Interviewer: An arginine on one of the target's helices stands out at this site, meeting both the backbone and an acidic side chain of a 64-residue minibinder. The target is a bacterial YCII-related domain-containing protein.

Its sequence is: MPVYVITYEHPNEAGWHEHLGPHIDWLRAQLSDGSLLASGPLTDASQKEALLIINAPDRTVLDTLIRKDPYATEGLIENMVVREWDPIFGAFNEHSSMPG

The binder starts as: QRLTIRELYDRYMRILRELEERGGDDENIRNLFRYSDRNYREAVEKYGDPDVKPISLSDFGMPI

Modelled complex:
């Protein structure tokens, strides 16, 4: 099952703060379901940016999960980049094409 | 509307307490509490009195 690395910006600070609680509810649900592998801010960016690592069967399912994020439904996400990633070496190896 | 450092911190803590109440106290939520405490300290060090100097959310770190 593919692993996706997602980055995005959230420049609307008031909206981001207003919807933070429901957003964390969504993150916790994805953790519980096993789809979310990691989430956190990019700390060296000049803009407020986040990185998520999500395991999903394909891009259609991934896009469906993201559309349910309150930040997405409120239009707070900008400049989203989605890349497919194969974590062959390191802590995420069990989610790679070569687990073991 | 701009808020003081203390007002931003208090809002964050309220959100985290509500999340804890409805979803339990786990390592992820505890990390968010620690992250918020650190961001408060760093904001006070950088910008001064937490009760009178307004800041933006970009000056107070977001946990995620």
């Amino acid at each position: 099952m593919p692993v996706y690395v997602i980055t995005y910006e959230h420049p609307n600070e008031a909206g981001w703060h207003e919807h933070l609680g429901p957003h964390i509810d969504w993150l916790r649900a994805q953790l519980s379901d096993g789809s979310l592998l990691a989430s956190g801010p990019l700390t060296d960016a000049s803009q407020k940016e986040a990185l998520l690592i999500i395991n999903a069967p394909d891009r259609t399912v991934l896009d469906t999960l993201i559309r349910k994020d309150p930040y997405a439904t409120e239009g707070l996400i900008e400049n989203m980049v989605v890349r497919e990633w194969d974590p062959i070496f390191g802590a995420f190896n069990e989610h790679s094409s070569m687990p073991g | 509307q701009r808020l003081t450092i203390r007002e931003l911190y208090d809002r964050y803590m309220r959100i985290l307490r509500e999340l804890e109440e409805r979803g339990g106290d786990d390592e992820n939520i505890r990390n968010l509490f620690r992250y918020s405490d650190r961001n408060y300290r760093e904001a006070v060090e950088k910008y001064g009195d937490p009760d009178v100097k307004p800041i933006s959310l970009s000056d107070f770190g977001m946990p995620i």

How do the two fit together?

Designer: Every structure here is predicted, and every verdict on binding is computed from those structures rather than measured. That arginine is the target's Arg28. It hydrogen-bonds to the binder's backbone at Leu19, Gly23 and Gly24, and forms a salt bridge with binder Asp26. The binder's first helix runs along target His17, Leu20, Gly21, Ile24 and Asp25, its second helix meets target Ile24 and Pro41, and its tail loop reaches target Glu13, Trp16 and Lys48.

Interviewer: Call the best design so far the template. What does the binder mutation Ser56Ala do to it?

Designer: Predicted binding is about the same, so the template stays. Ser56, in the tail, only grazes target Glu13, and alanine makes no lasting contact. Binder Ser58 picks up some packing against Glu13.

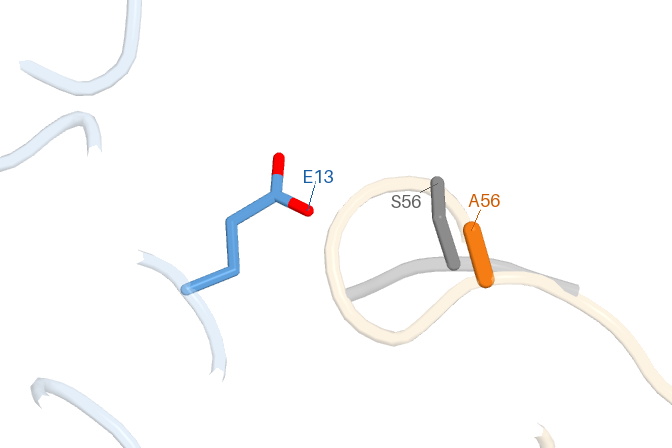
Ser56Ala beside target Glu13, with the old side chain in gray, the new one in orange and target residues in blue. Throughout, dashed lines are the polar contacts of just the one model drawn; the text goes by what most predictions agree on, which may be fewer bonds.

Interviewer: What about Gly24Glu?

Designer: It is expected to hurt. Gly24, in the loop after the first helix, offers its backbone to target Arg28, and with glutamate the binder cannot be placed reliably. The loop may need a backbone shape that glycine adopts more easily than other residues.

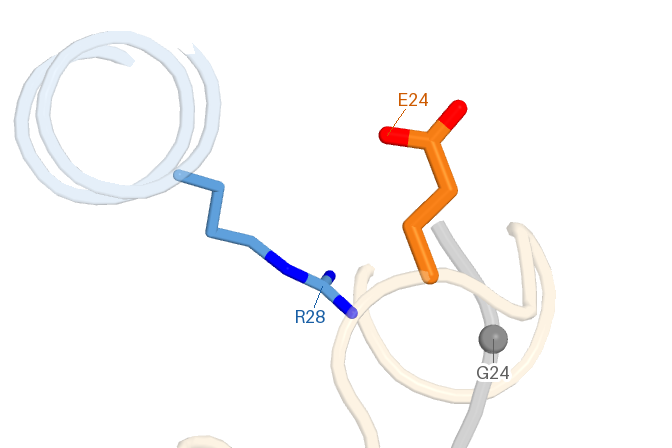
Gly24Glu near target Arg28, with the variant laid onto the earlier design's pose.

Interviewer: And Ile15Tyr?

Designer: That candidate is a far poorer predicted binder. Ile15 rests against target Leu20 from the first helix, whereas the tyrosine version has no dependable binding arrangement. Perhaps the large ring does not fit between the helices, but there are no trustworthy contacts to confirm it.

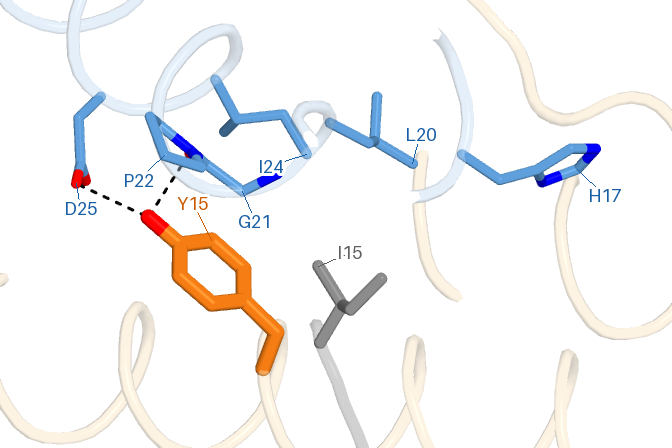
Ile15Tyr with target His17, Leu20, Gly21 and Ile24 among the surrounding residues.

Interviewer: How does Arg11Thr+Pro63Ile fare?

Designer: It is expected to make little difference. In the first helix, threonine lies against target His17 as arginine does. In the tail, Pro63 only skims target Leu20 and Pro41, while isoleucine settles against Leu20. Binder Ile64 loses its packing with target His23, so gains and losses may cancel.

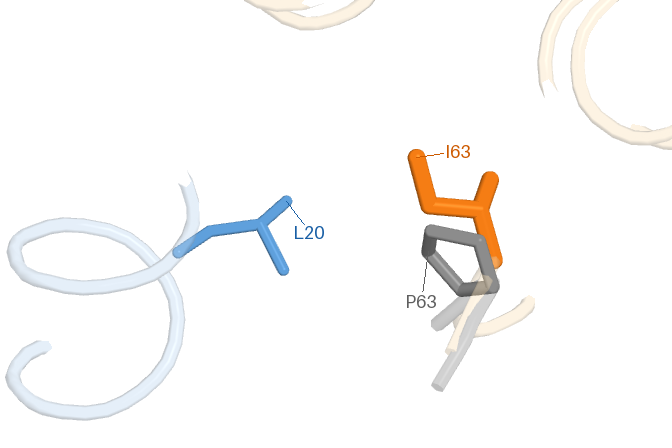
Pro63Ile beside target Leu20.

Interviewer: What happens with Arg11Tyr+Leu19Ser?

Designer: This is a better predicted binder, and it becomes the template. Tyr11 keeps the packing against target His17 and adds a hydrogen bond to its backbone. Further along the first helix, Ser19 gives up leucine's contacts with target Gly21 and Ile24, keeps the backbone bond to Arg28, and adds side-chain hydrogen bonds to target Asp25 and Arg28. A hydroxyl can both donate and accept, which plausibly suits that charged pair. Binder Asn28 also gains contact with target Leu31. Since the mutations arrive together, neither can take sole credit.

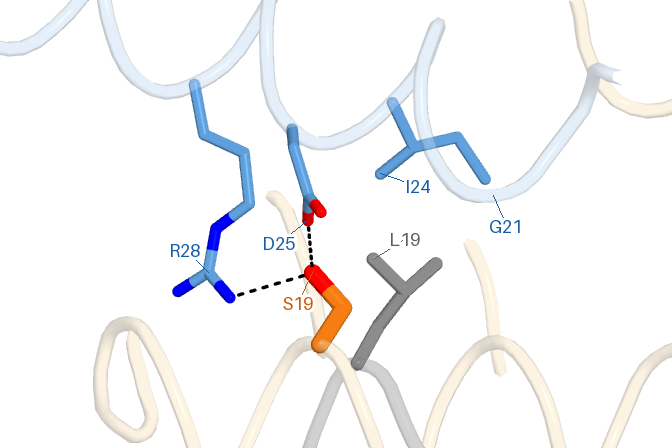
Leu19Ser among target Gly21, Ile24, Asp25 and Arg28.

Interviewer: On that template, what does Leu32Phe+Ser56Asn give?

Designer: A poorer predicted binder. Leu32, in the second helix, sits against target Ile24, and phenylalanine reaches both Ile24 and Leu27. Position 56 merely brushes target Glu13 either way. These contacts do not explain the decline, and either mutation could be responsible.

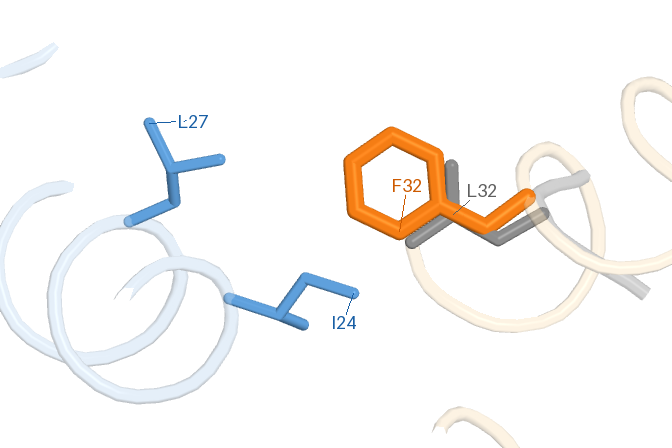
Leu32Phe with target Ile24 and Leu27.

Interviewer: And Leu3Tyr+Leu57Phe?

Designer: Expected binding hardly moves, so neither is kept. Near the binder's beginning, Leu3 has a faint contact with target His17 that tyrosine does not sustain. In the tail, phenylalanine keeps leucine's contacts with target Glu13 and His17 and adds Ala14 and Trp16. Touching more of the target brings no evident benefit in this pair.

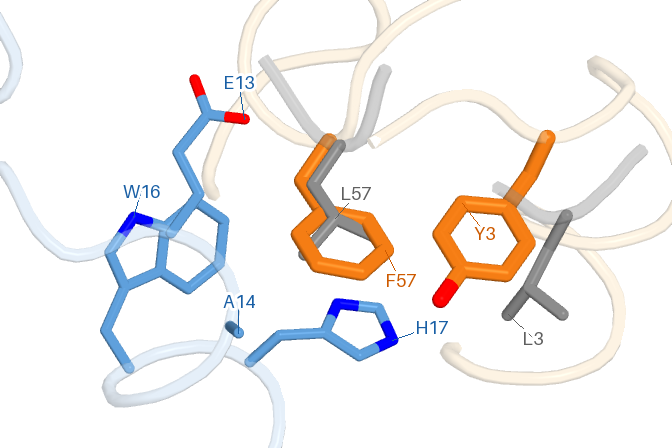
Leu57Phe and Leu3Tyr with target Glu13, Ala14, Trp16 and His17.

Interviewer: What does Pro63Asp do?

Designer: It is expected to help, and it joins the template. Proline scarcely reaches target Pro41, whereas aspartate lies against Trp16, Pro41 and Lys48 and forms a salt bridge with that lysine. Pairing opposite charges is the likely benefit, apparently outweighing the contact that binder Ile64 loses with target Leu27.

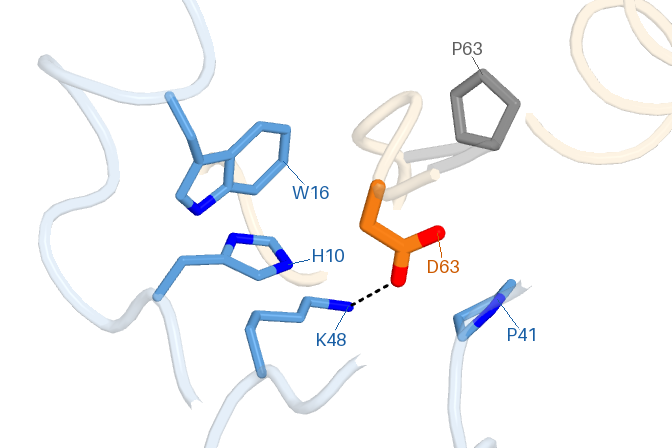
Pro63Asp with target His10, Trp16, Pro41 and Lys48, the old binder laid onto the new pose.

Interviewer: How about Gly23Leu?

Designer: The result is a poorer predicted binder. Gly23 ends the first helix and hydrogen-bonds through its backbone to target Arg28. Leucine replaces that bond with packing against target Asp25 and Arg28, and a greasy side chain is probably a poor substitute beside two charged groups.

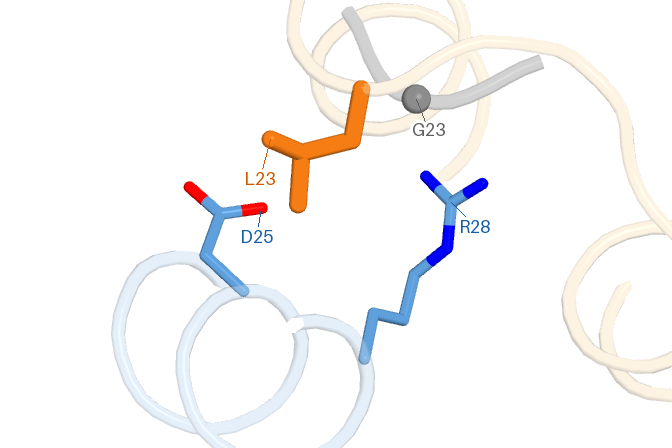
Gly23Leu beside target Asp25 and Arg28.

Interviewer: And Leu57Pro?

Designer: That makes a far better predicted binder, which is now the template. Proline retains leucine's contacts with target Glu13 and His17 and adds Trp16, while binder Ser58 gains a backbone hydrogen bond to Glu13. Phenylalanine also reaches Trp16 in its paired candidate, without a gain, so that contact alone seems insufficient. Proline's ring restricts the backbone and may hold the tail in a shape that fits the target.

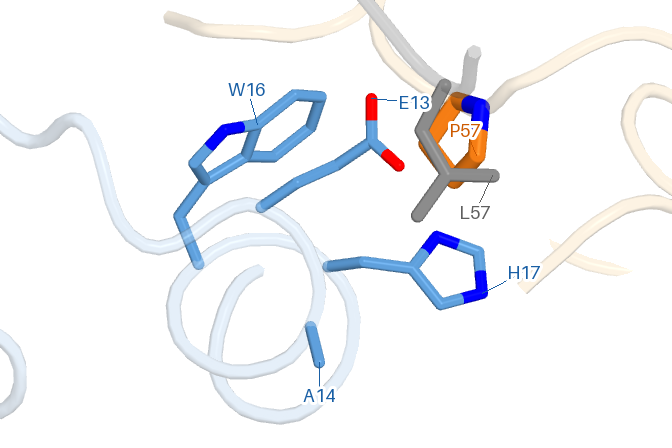
Leu57Pro with target Glu13, Ala14, Trp16 and His17.

Interviewer: What comes of Tyr12His+Asp63Glu?

Designer: The pair is expected to hurt badly. Tyr12, in the first helix, hydrogen-bonds to target His17 and presses against His17 and Leu20; histidine keeps only the bond. Glu63 preserves aspartate's contacts with target Trp16 and Lys48, salt bridge included, and adds His10, but binder Ile64 loses target Pro41. The missing packing at position 12 is a plausible cause, though the longer acid could also disturb the tail.

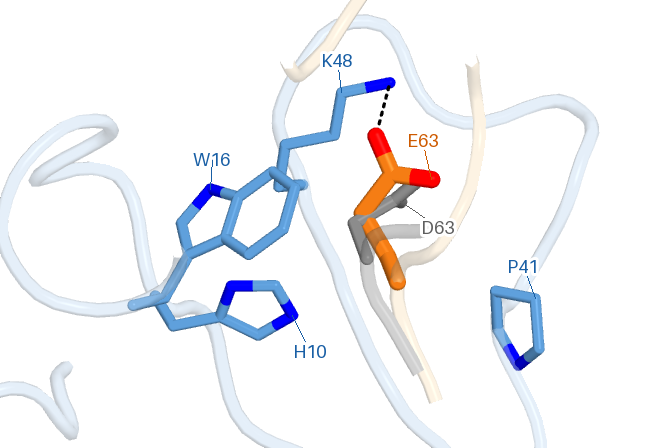
Asp63Glu with target His10, Trp16, Pro41 and Lys48.

Interviewer: And Tyr12Phe+Arg22Tyr?

Designer: This candidate is a much poorer predicted binder. Phenylalanine, lacking the hydroxyl, stays against target Leu20 but loses both the bond and the packing with His17. Later in that helix, Tyr22 trades arginine's salt bridge with target Asp25 for a glancing touch. In the tail, Ser56 loses a hydrogen bond to target Glu13, and Pro57 leaves Glu13 and Trp16. The blame cannot be divided between the mutations.

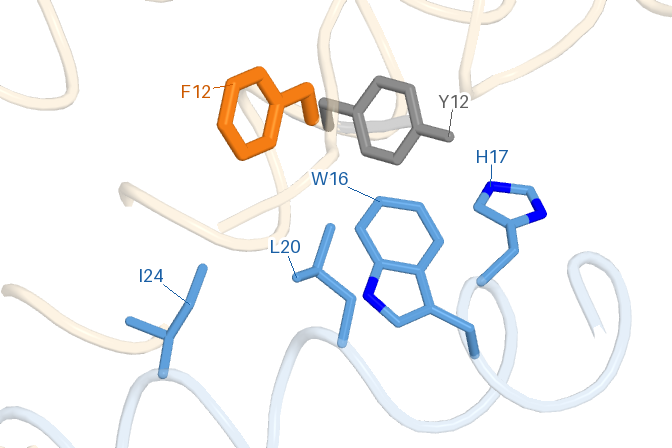
Tyr12Phe with target Trp16, His17, Leu20 and Ile24.

Interviewer: What about Gly24Ala?

Designer: It is expected to hurt. Alanine keeps the backbone bond to target Arg28, but binder Asp26 loses its salt bridge to that arginine. Together with the glutamate result, this suggests that even a small side chain at position 24 upsets the loop's geometry.

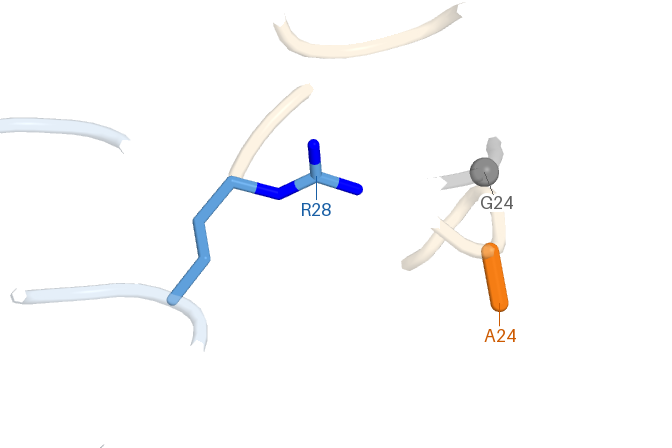
Gly24Ala beside target Arg28.

Interviewer: How does Asp26Ile do?

Designer: It gives a poorer predicted binder. The loop's salt bridge with target Arg28 disappears, and isoleucine finds no stable partner. The backbone bond to Arg28 also moves from binder Gly24 to the binder's own Asp25, suggesting a rearrangement that does not make up for the lost charge.

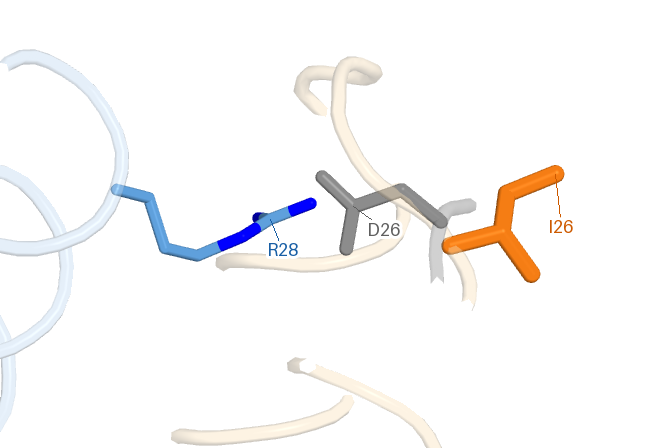
Asp26Ile beside target Arg28.

Interviewer: And Asp26Gly?

Designer: That is expected to hurt a great deal. Glycine hardly reaches target Arg28, so the salt bridge is gone, and the backbone bond shifts in the same way. Both replacements point to the value of the acid. The contacts do not show why glycine costs more, though added loop flexibility is one possibility.

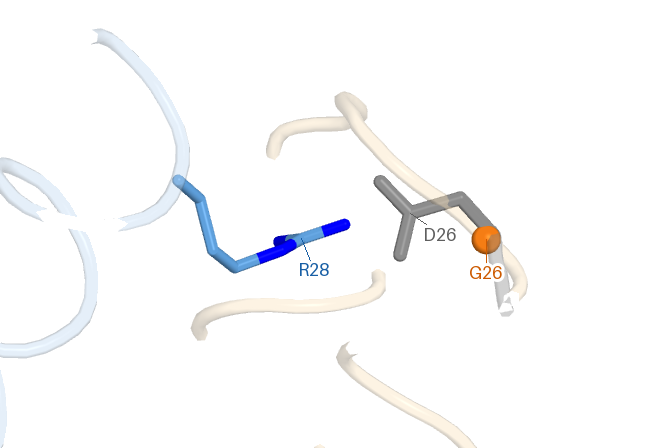
Asp26Gly beside target Arg28.

Interviewer: What does Leu8Phe change?

Designer: Predicted binding stays about level, and the template stands. Leu8, in the first helix, is only just in reach of target His17, while phenylalanine rests against it. Binder Gln1 gains contact with His17 and binder Met62 with target Leu20, but Ser56 and the backbone of Ser58 lose hydrogen bonds to target Glu13. These changes may offset each other.

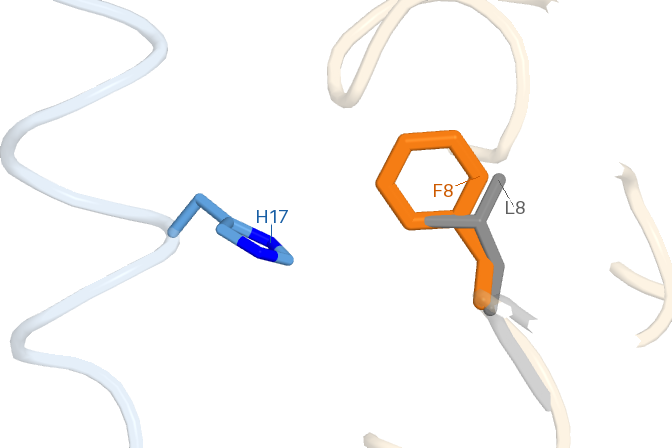
Leu8Phe beside target His17.

Interviewer: And Tyr11Asn?

Designer: It is a poorer predicted binder. Tyrosine lies against target His17 and bonds to its backbone, whereas asparagine makes only marginal contact. Asparagine can form hydrogen bonds too, but it probably lacks the reach and broad surface useful here.

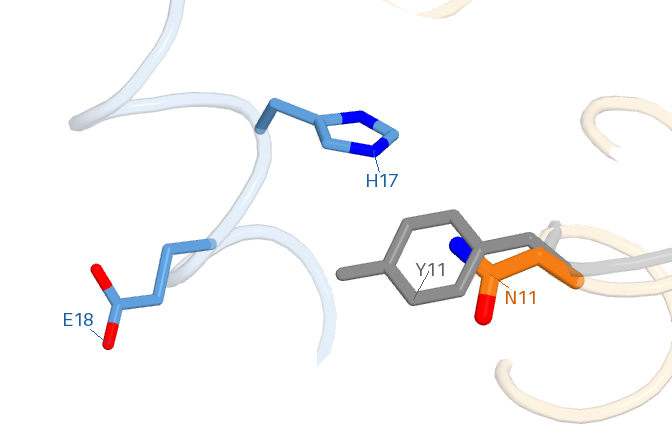
Tyr11Asn with target His17 and Glu18.

Interviewer: What about Tyr12Lys?

Designer: Lysine is expected to hurt severely. Tyrosine engages target His17 and Leu20, and with lysine the complex has no reliable arrangement. This mutation isolates position 12 and supports the idea that the ring and hydroxyl matter, since a flexible, charged chain reproduces neither.

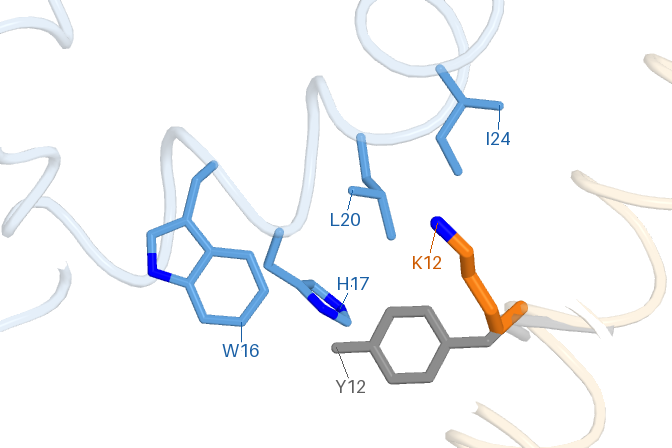
Tyr12Lys with target Trp16, His17, Leu20 and Ile24, the variant laid onto the earlier design's pose.

Interviewer: How does Ser19Gln fare?

Designer: It yields a poorer predicted binder. Glutamine keeps a hydrogen bond to target Asp25 and the backbone bond to Arg28, and it adds a bond to the backbone of target Gly21 and packing against Ile24. Binder Ile64 also gains target Leu20. However, serine's side-chain bond to Arg28 is lost, as is binder Ile29's packing against it. The contacts around the arginine seem to matter more than the additions.

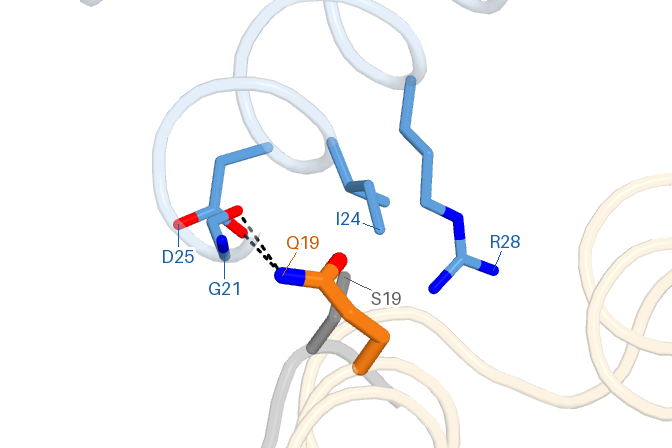
Ser19Gln among target Gly21, Ile24, Asp25 and Arg28.

Interviewer: Which design comes out best overall?

Designer: The one carrying Arg11Tyr+Leu19Ser+Leu57Pro+Pro63Asp. It is a far better predicted binder than the starting design, and its interface is modelled with confidence.

Its sequence is: QRLTIRELYDYYMRILRESEERGGDDENIRNLFRYSDRNYREAVEKYGDPDVKPISPSDFGMDI

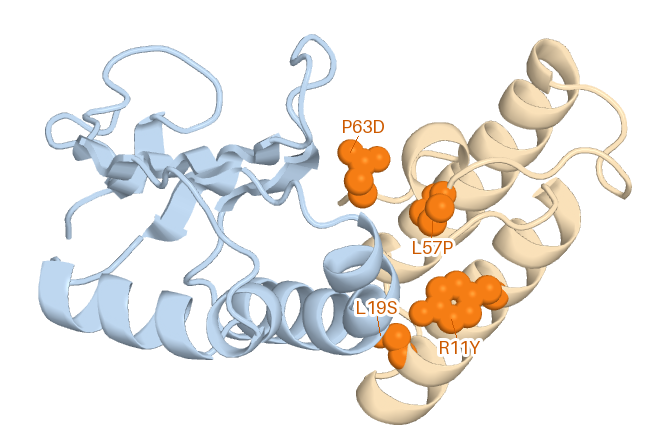
The whole final complex, with the target in pale blue, the binder in pale orange and the side chains that differ from the start as orange spheres.

Interviewer: So what does this target want from a binder?

Designer: Around target Arg28 and Asp25, the predictions favor a close polar network. The binder supplies a small hydroxyl at Ser19, glycines at 23 and 24, and an acid at 26. Its Arg22 pairs with target Asp25, though that contribution is never isolated.

At target His17 and Leu20, they favor tyrosines at binder positions 11 and 12, which combine packing with hydrogen bonding. They also support leaving the binder's aliphatic Ile15 in place and, less certainly, Leu32 against target Ile24. In the tail, they favor a rigid proline at 57 against target Glu13, Trp16 and His17, and an aspartate at 63 facing target Lys48.

They argue against adding side chains to those two glycines, removing the charge at 26, replacing either tyrosine, putting a bulky ring at 15 or lengthening Ser19 to glutamine. Extra contact alone is no dependable gain: the predictions favor side chains that match the target's charges and hydrogen bonds while preserving the shape of the binder's loops.